The target was a putative minor capsid protein from Bacillus swezeyi: MAKPIPKELLIHSISYEEFAGKDRYGDTWKAPVNIDFVRVEPIERVTRNSNGEEITSQTTVFVDAVYSSPTPNFVEKSKVTFSGRTRFINEIREQYAKVNSIHHWELMLV

The starting design was a 68-residue minibinder: QSKREIVRSYADRFFRIAIQLPLDEQYDAYDEWDAIIAASENGEIDAAVLERKMERLLEAIRRELAAQ

Co-folded model of the target and the binder:
């Protein structure tokens, strides 16, 4: 198994609400799930929104496949709450280990 | 400075540069970090050696990033 992110570096917890599509009143989300042993970093990265426009993500969440728990199937437009601030997942980058397994996810928040 | 304080002072710096490496090289960095922590926790190295090993690890990662 690929060497995971050291657990003592995964010092944060987030609340994750999966995007559940639109209804007649707008976007909907599933009930919150707490994800433990993640790392939240204030990293500015360029990403593209659903209209193809370049925007800046100011926060990335690192989720480790071994130590972070739970690890749902992350969905774009989902809510992530950390330290009382709610942001949305604009882009999910899956970082693959050589043996075709995910090593970790990077959730680019806006 | 205690061993615990040394680890805390290096943890953020280590994560922020190690995560920039290609994934294969991240594995090596994480393995070295874990080895240093284990040696410190089981009494094999003292605080001065711990600090030196942490600095050497960060420097090795910086050299690798610069070579890319």
């Amino acid at each position: 198994m690929a060497k995971p992110i050291p657990k003592e570096l995964l010092i944060h917890s987030i609340s994750y609400e999966e995007f559940a599509g639109k209804d007649r009143y707008g976007d909907t989300w599933k009930a919150p799930v707490n994800i433990d042993f993640v790392r939240v970093e204030p990293i500015e990265r360029v990403t593209r929104n659903s209209n193809g426009e370049e925007i800046t993500s100011q926060t990335t969440v690192f989720v480790d496949a071994v130590y972070s728990s739970p690890t749902p199937n992350f969905v774009e437009k989902s809510k992530v709450t950390f330290s009382g601030r709610t942001r949305f997942i604009n882009e999910i980058r899956e970082q693959y280990a050589k043996v075709n397994s995910i090593h970790h996810w990077e959730l680019m928040l806006v | 400075q205690s061993k615990r304080e040394i680890v805390r002072s290096y943890a953020d710096r280590f994560f922020r540069i190690a995560i920039q490496l290609p994934l294969d090289e991240q594995y090596d960095a994480y393995d070295e970090w874990d080895a240093i922590i284990a040696a410190s926790e089981n009494g094999e190295i003292d605080a001065a050696v711990l600090e030196r090993k942490m600095e050497r690890l960060l420097e090795a990662i910086r050299r690798e990033l610069a070579a890319q």

At the modelled site, the binder's first helix lay against target Leu9 and the strand residues Arg39, Glu41 and Phe62. Its second helix covered the target's N-terminal segment, Ala2 to Leu9, and reached target Lys98 and His103. All structures and changes in binding were computed, and none was measured. Replaced residues always belong to the binder.

The first mutant changed Asp12, which formed a salt bridge from the first helix to target Arg39, to Leu. With this replacement, the binder's predicted hold on the target loosened greatly. The leucine met target Leu9, Glu41 and Phe62 as the binder shifted, and binder Phe15 left target Arg39 and Glu41. The salt bridge had probably helped position the helix.

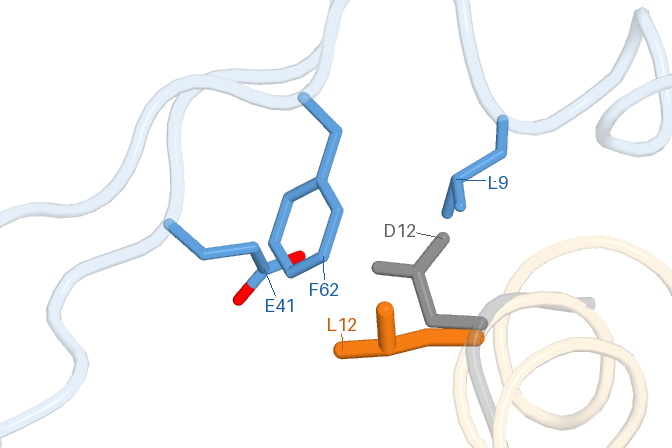
Asp12 to Leu, with the old binder laid onto the new pose, showing the old side chain in gray, the new in orange, and target Leu9, Glu41 and Phe62 in blue. In every panel, a dashed line is a polar contact in that particular model; a bond that most other predictions lack is treated as absent in the text.

Asp12 to Glu was combined with Asp24 to Asn and Trp33 to Tyr in the second helix. Asp24 had paired with target Lys98, and Trp33 had covered target Pro6, Glu8 and Leu9, hydrogen-bonding to Glu8. Together they likely made a much looser binder than the running best. Tyr33 preserved the tryptophan's contacts, but both salt bridges disappeared and Glu12 approached target Glu41, suggesting an electrostatic penalty.

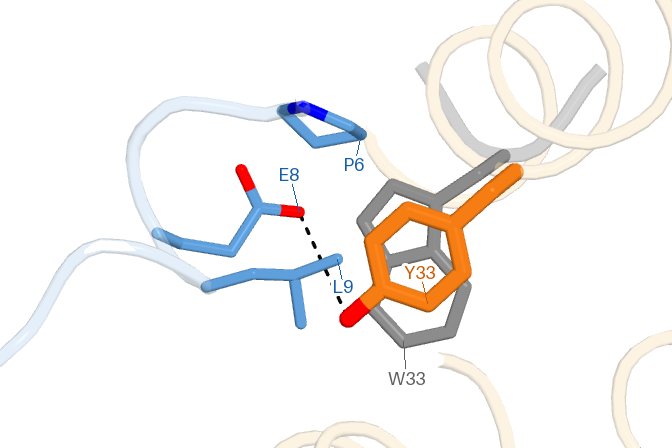
Trp33 to Tyr, with target Pro6, Glu8 and Leu9.

Phe15 to Leu was paired with Asp34 to Val. Phe15 had nestled among target Ile5, Leu9, Arg39, Glu41 and Phe62, while Asp34 had formed a salt bridge with target Lys3. This mutant was predicted to bind far less avidly than the running best. It could not be placed reliably on the target, so neither replacement could be singled out.

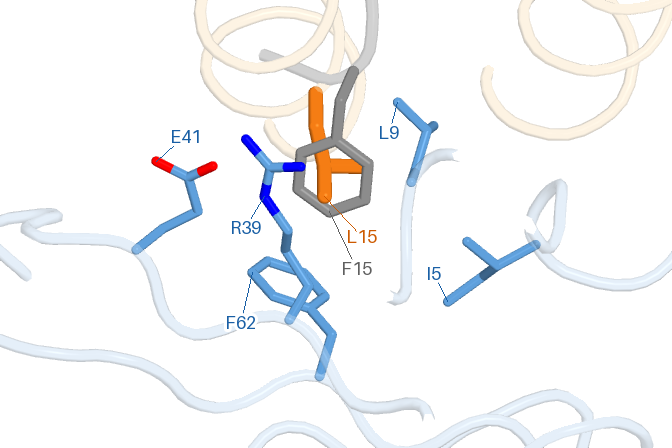
Phe15 to Leu, with target Ile5, Leu9, Arg39, Glu41 and Phe62.

Asp24 to Ala and Asp34 to Leu replaced the partners of target Lys98 and Lys3, respectively. With both, the modelled hold loosened. Ala24 found no lasting partner and Leu34 only grazed target Pro6 and Glu8, apparently too little to repay the lost salt bridges.

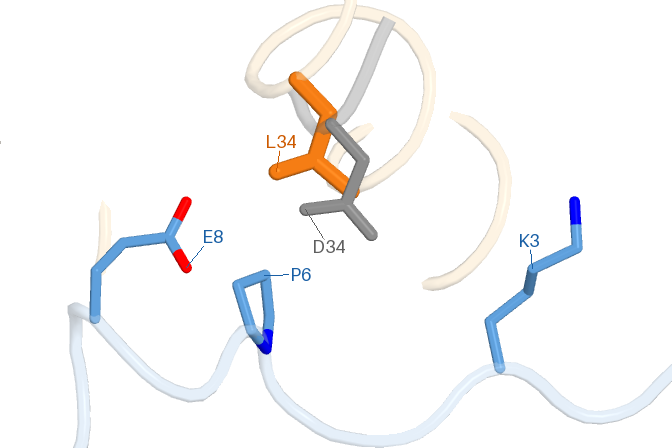
Asp34 to Leu, with target Lys3, Pro6 and Glu8.

Trp33 to His alone changed the ring over target Pro6, Glu8 and Leu9. It was predicted to make the binder much looser than the running best. No dependable bound arrangement emerged; histidine may have been too small and polar for this largely nonpolar patch.

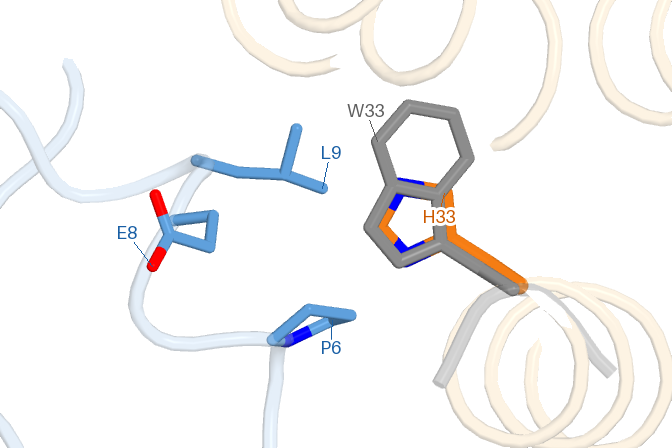
Trp33 to His, with target Pro6, Glu8 and Leu9.

Trp33 to Phe offered the same patch another ring. This mutant was expected to bind more avidly and became the running best. Phe33 retained target Pro6 and Leu9 without the hydrogen bond to Glu8, suggesting that a nonpolar ring mattered more than that bond. Elsewhere, binder Ile19 gained target Ile43 and binder Tyr27 hydrogen-bonded to the backbone of target Tyr96, although binder Phe15 and Leu23 lost target Ile5 and His103, respectively.

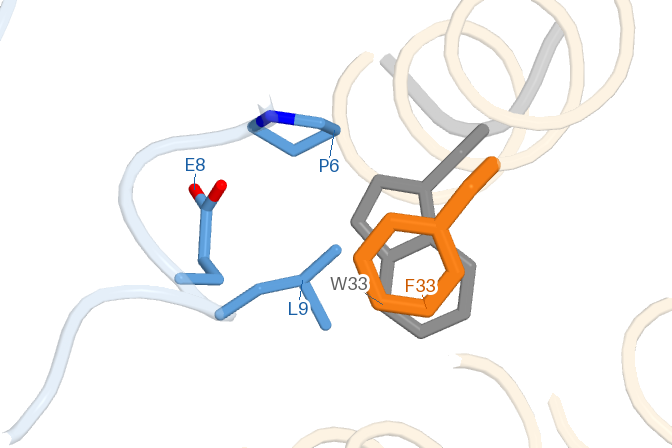
Trp33 to Phe, with target Pro6, Glu8 and Leu9.

Arg16 to Ile, Phe33 to Leu and Ile37 to Met followed. Arg16 had brushed target Glu41, Phe33 had covered target Pro6 and Leu9, and Ile37 had rested on target Glu8. With these replacements, the computed hold loosened sharply. The binder's placement was too uncertain to explain why, though loss of the aromatic ring was one possibility.

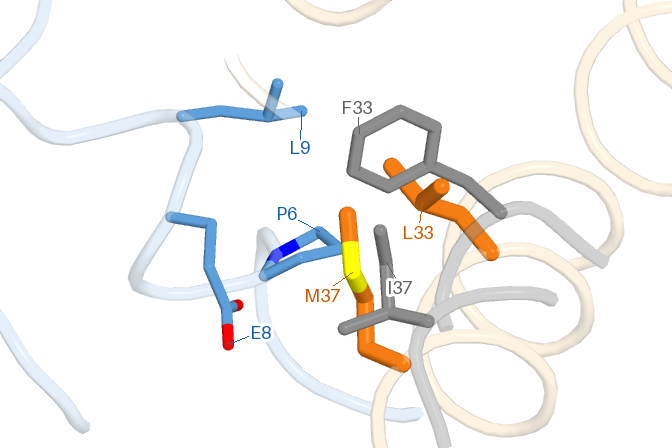
Phe33 to Leu and Ile37 to Met, with target Pro6, Glu8 and Leu9.

Ala11 to Gly accompanied Tyr30 to Trp. Ala11 had skimmed target Glu8 and Leu9, and Tyr30 had lain against target Ile5, Pro6 and Leu9. The pair likely made a tighter binder, and both were carried forward. Trp30 spanned target Ile5, Pro6, His103 and His104, Gly11 lightly touched target Leu9 and Arg39, and binder Arg8 gained target Ile11. The larger ring plausibly helped by bridging the N-terminal segment and a strand, but its effect was not isolated.

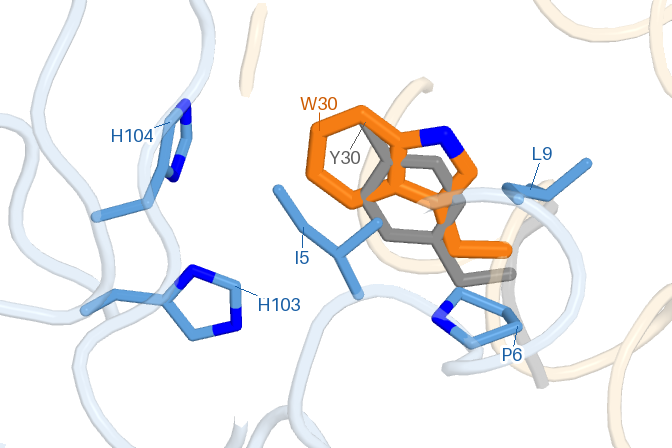
Tyr30 to Trp, with target Ile5, Pro6, Leu9, His103 and His104.

Asp12 to Ala, Asp34 to Ser and Ile37 to Val altered residues touching target Arg39, Pro6 and Glu8, respectively. This mutant was predicted to bind less avidly than the running best. Val37 kept its contact, but Ala12 and Ser34 scarcely reached their partners. The loss of salt bridges from binder Asp12 to target Arg39 and from binder Arg16 to target Glu41 offered a likely reason.

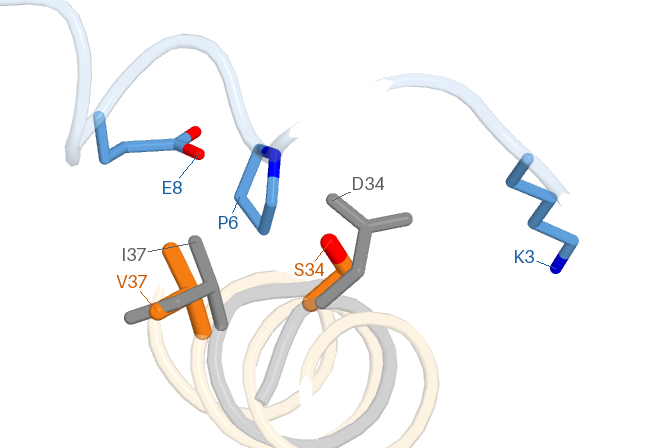
Asp34 to Ser and Ile37 to Val, with target Lys3, Pro6 and Glu8.

Asp12 to Ala, opposite target Arg39, was also combined with Lys3 to Pro and Val49 to Glu, at binder positions lacking stable target contacts. With these, the predicted hold loosened greatly. Ala12 again gave up the salt bridge, and binder Arg8 left target Ile11, although binder Asp31 paired with target Lys3. Pro3 and Glu49 stayed off the interface but may have disturbed the binder's helices.

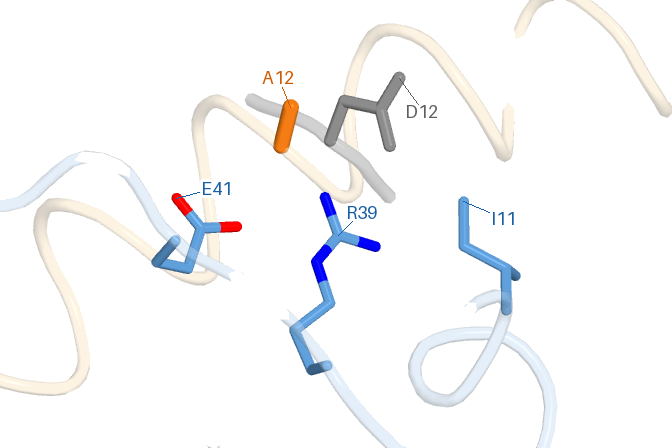
Asp12 to Ala, with target Ile11, Arg39 and Glu41.

Leu23 to Lys came with Asp34 to Ser and Ile61 to Ala. Leu23 had touched target Gln95, Asp34 had sat on target Pro6 near the like-charged Glu8, and Ile61, in the third helix, had no steady target partner. The set was predicted to make a tighter binder and became the running best. Lys23 kept target Gln95 while adding a hydrogen bond to target His104 and a salt bridge to target Glu106. Ser34 grazed target Pro6, Ala61 remained off the interface, and binder Asp31 hydrogen-bonded to the backbone of target Lys3. Better charge matching at positions 23 and 34 may have contributed.

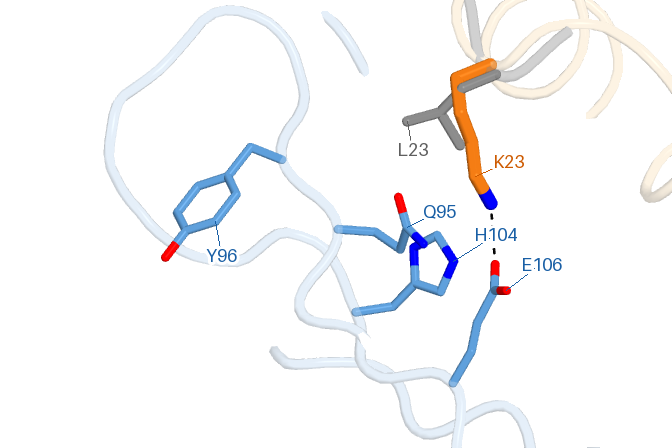
Leu23 to Lys, with target Gln95, Tyr96, His104 and Glu106.

Val7 to Ile and Ile19 to Glu changed the first helix, where Val7 had met target Glu8 and Ile19 had met target Glu41, Ile43 and Phe62. This mutant was expected to bind about as well as the running best and was not retained. Ile7 kept its contact, while Glu19 stayed on target Ile43 and formed a salt bridge with target Arg45, perhaps offsetting its reduced packing.

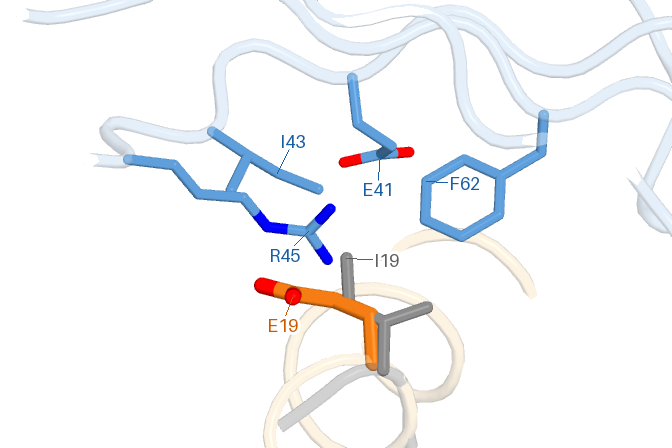
Ile19 to Glu, with target Glu41, Ile43, Arg45 and Phe62.

Gln26 to Glu was paired with Ile37 to Leu. Gln26 had brushed target His104 and Glu106, and Ile37 had rested on target Glu8. With both, the modelled hold loosened markedly. Leu37 kept its contact, but Glu26 had no stable partner and the binder shifted, moving its Ile19 from target Glu41 and Ile43 to target Ile5 and His104. Repulsion between the new glutamate and target Glu106 was a possible cause.

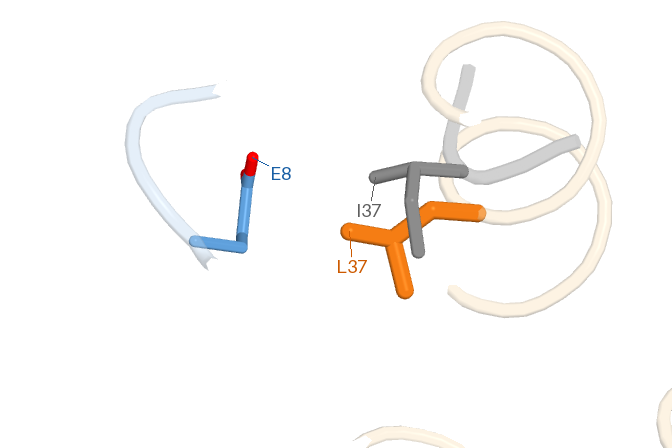
Ile37 to Leu, with target Glu8.

Trp30 to Val, Ser34 to Glu and Ile37 to Lys came next. Trp30 had spanned target Ile5, Pro6, His103 and His104, while Ser34 had grazed target Pro6 and Ile37 had touched target Glu8. These replacements likely made a far looser binder. Val30 reached only target Pro6, and Glu34 met target Lys3 and Pro6 but brought negative charge near target Glu8. Lost ring packing and repulsion probably outweighed the new salt bridge from Lys37 to that glutamate.

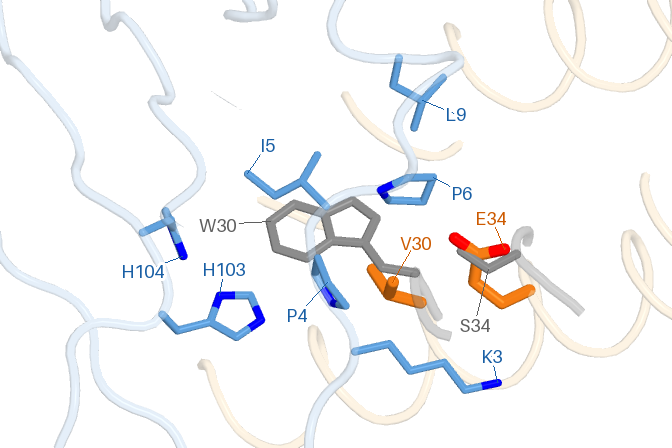
Trp30 to Val and Ser34 to Glu, with target Lys3, Pro4, Ile5, Pro6, Leu9, His103 and His104.

Asp12 to Tyr alone replaced the partner of target Arg39. This mutant was predicted to bind less avidly than the running best. Tyr12 only skimmed the arginine, and binder Arg8 and Tyr27 lost packing against target Ile11 and Tyr96, respectively. A neutral ring apparently could not substitute for the short acidic side chain.

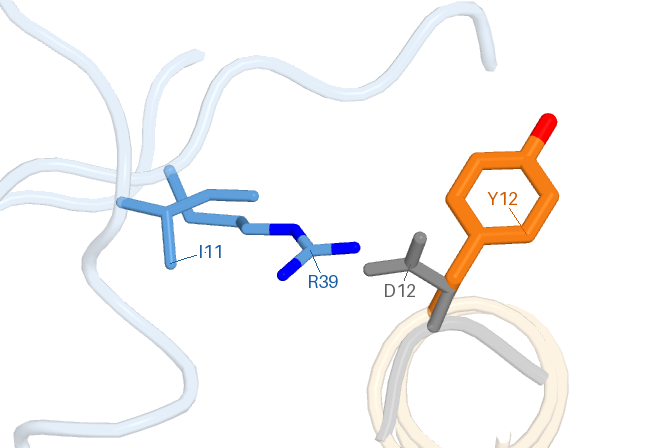
Asp12 to Tyr, with target Ile11 and Arg39.

Gln20 to Arg changed a first-helix residue without a lasting target contact. With it, the computed hold was essentially unchanged, and the running best stood. Arg20 also found no partner, which probably explained the result.

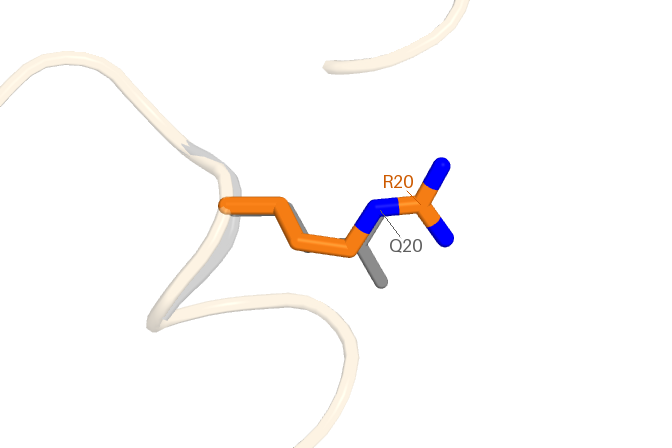
Gln20 to Arg, with no target residue near enough to be drawn.

The best design overall carried Ala11 to Gly, Leu23 to Lys, Tyr30 to Trp, Trp33 to Phe, Asp34 to Ser and Ile61 to Ala. Its interface was modelled with confidence, and its predicted binding far exceeded that of the start.

Its sequence was: QSKREIVRSYGDRFFRIAIQLPKDEQYDAWDEFSAIIAASENGEIDAAVLERKMERLLEAARRELAAQ

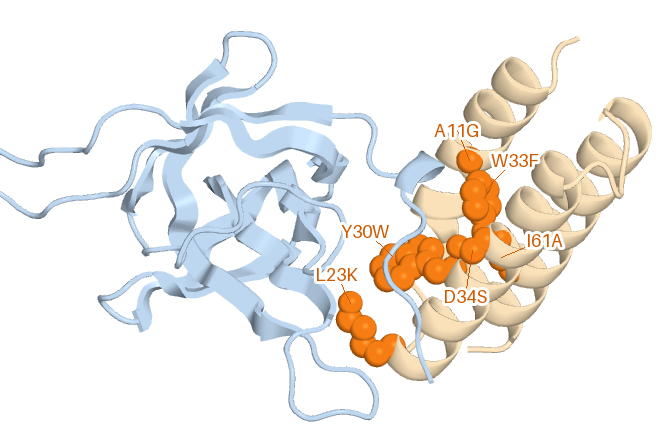
The final complex, with the target pale blue, the binder pale orange and side chains differing from the start as orange spheres.

Overall, the predictions favored an aromatic binder face: Phe15 against target Leu9 and Phe62, Tyr27 against target Tyr96 and His103, Trp30 between target Pro6 and His104, and Phe33 on target Pro6 and Leu9. Of the retained replacements, only Phe33 was shown to help in isolation. Around this face, the favored design paired binder Asp12, Arg16 and Lys23 with target Arg39, Glu41 and Glu106, respectively, and placed a small neutral residue at position 34. Binder positions 7, 19 and 20 appeared to tolerate the changes tried. The predictions argued against replacing Asp12 or putting histidine at 33 and, less certainly because the evidence came from combined replacements, against removing the rings at 15, 30 or 33 or bringing acidic side chains near target Glu8 and Glu106.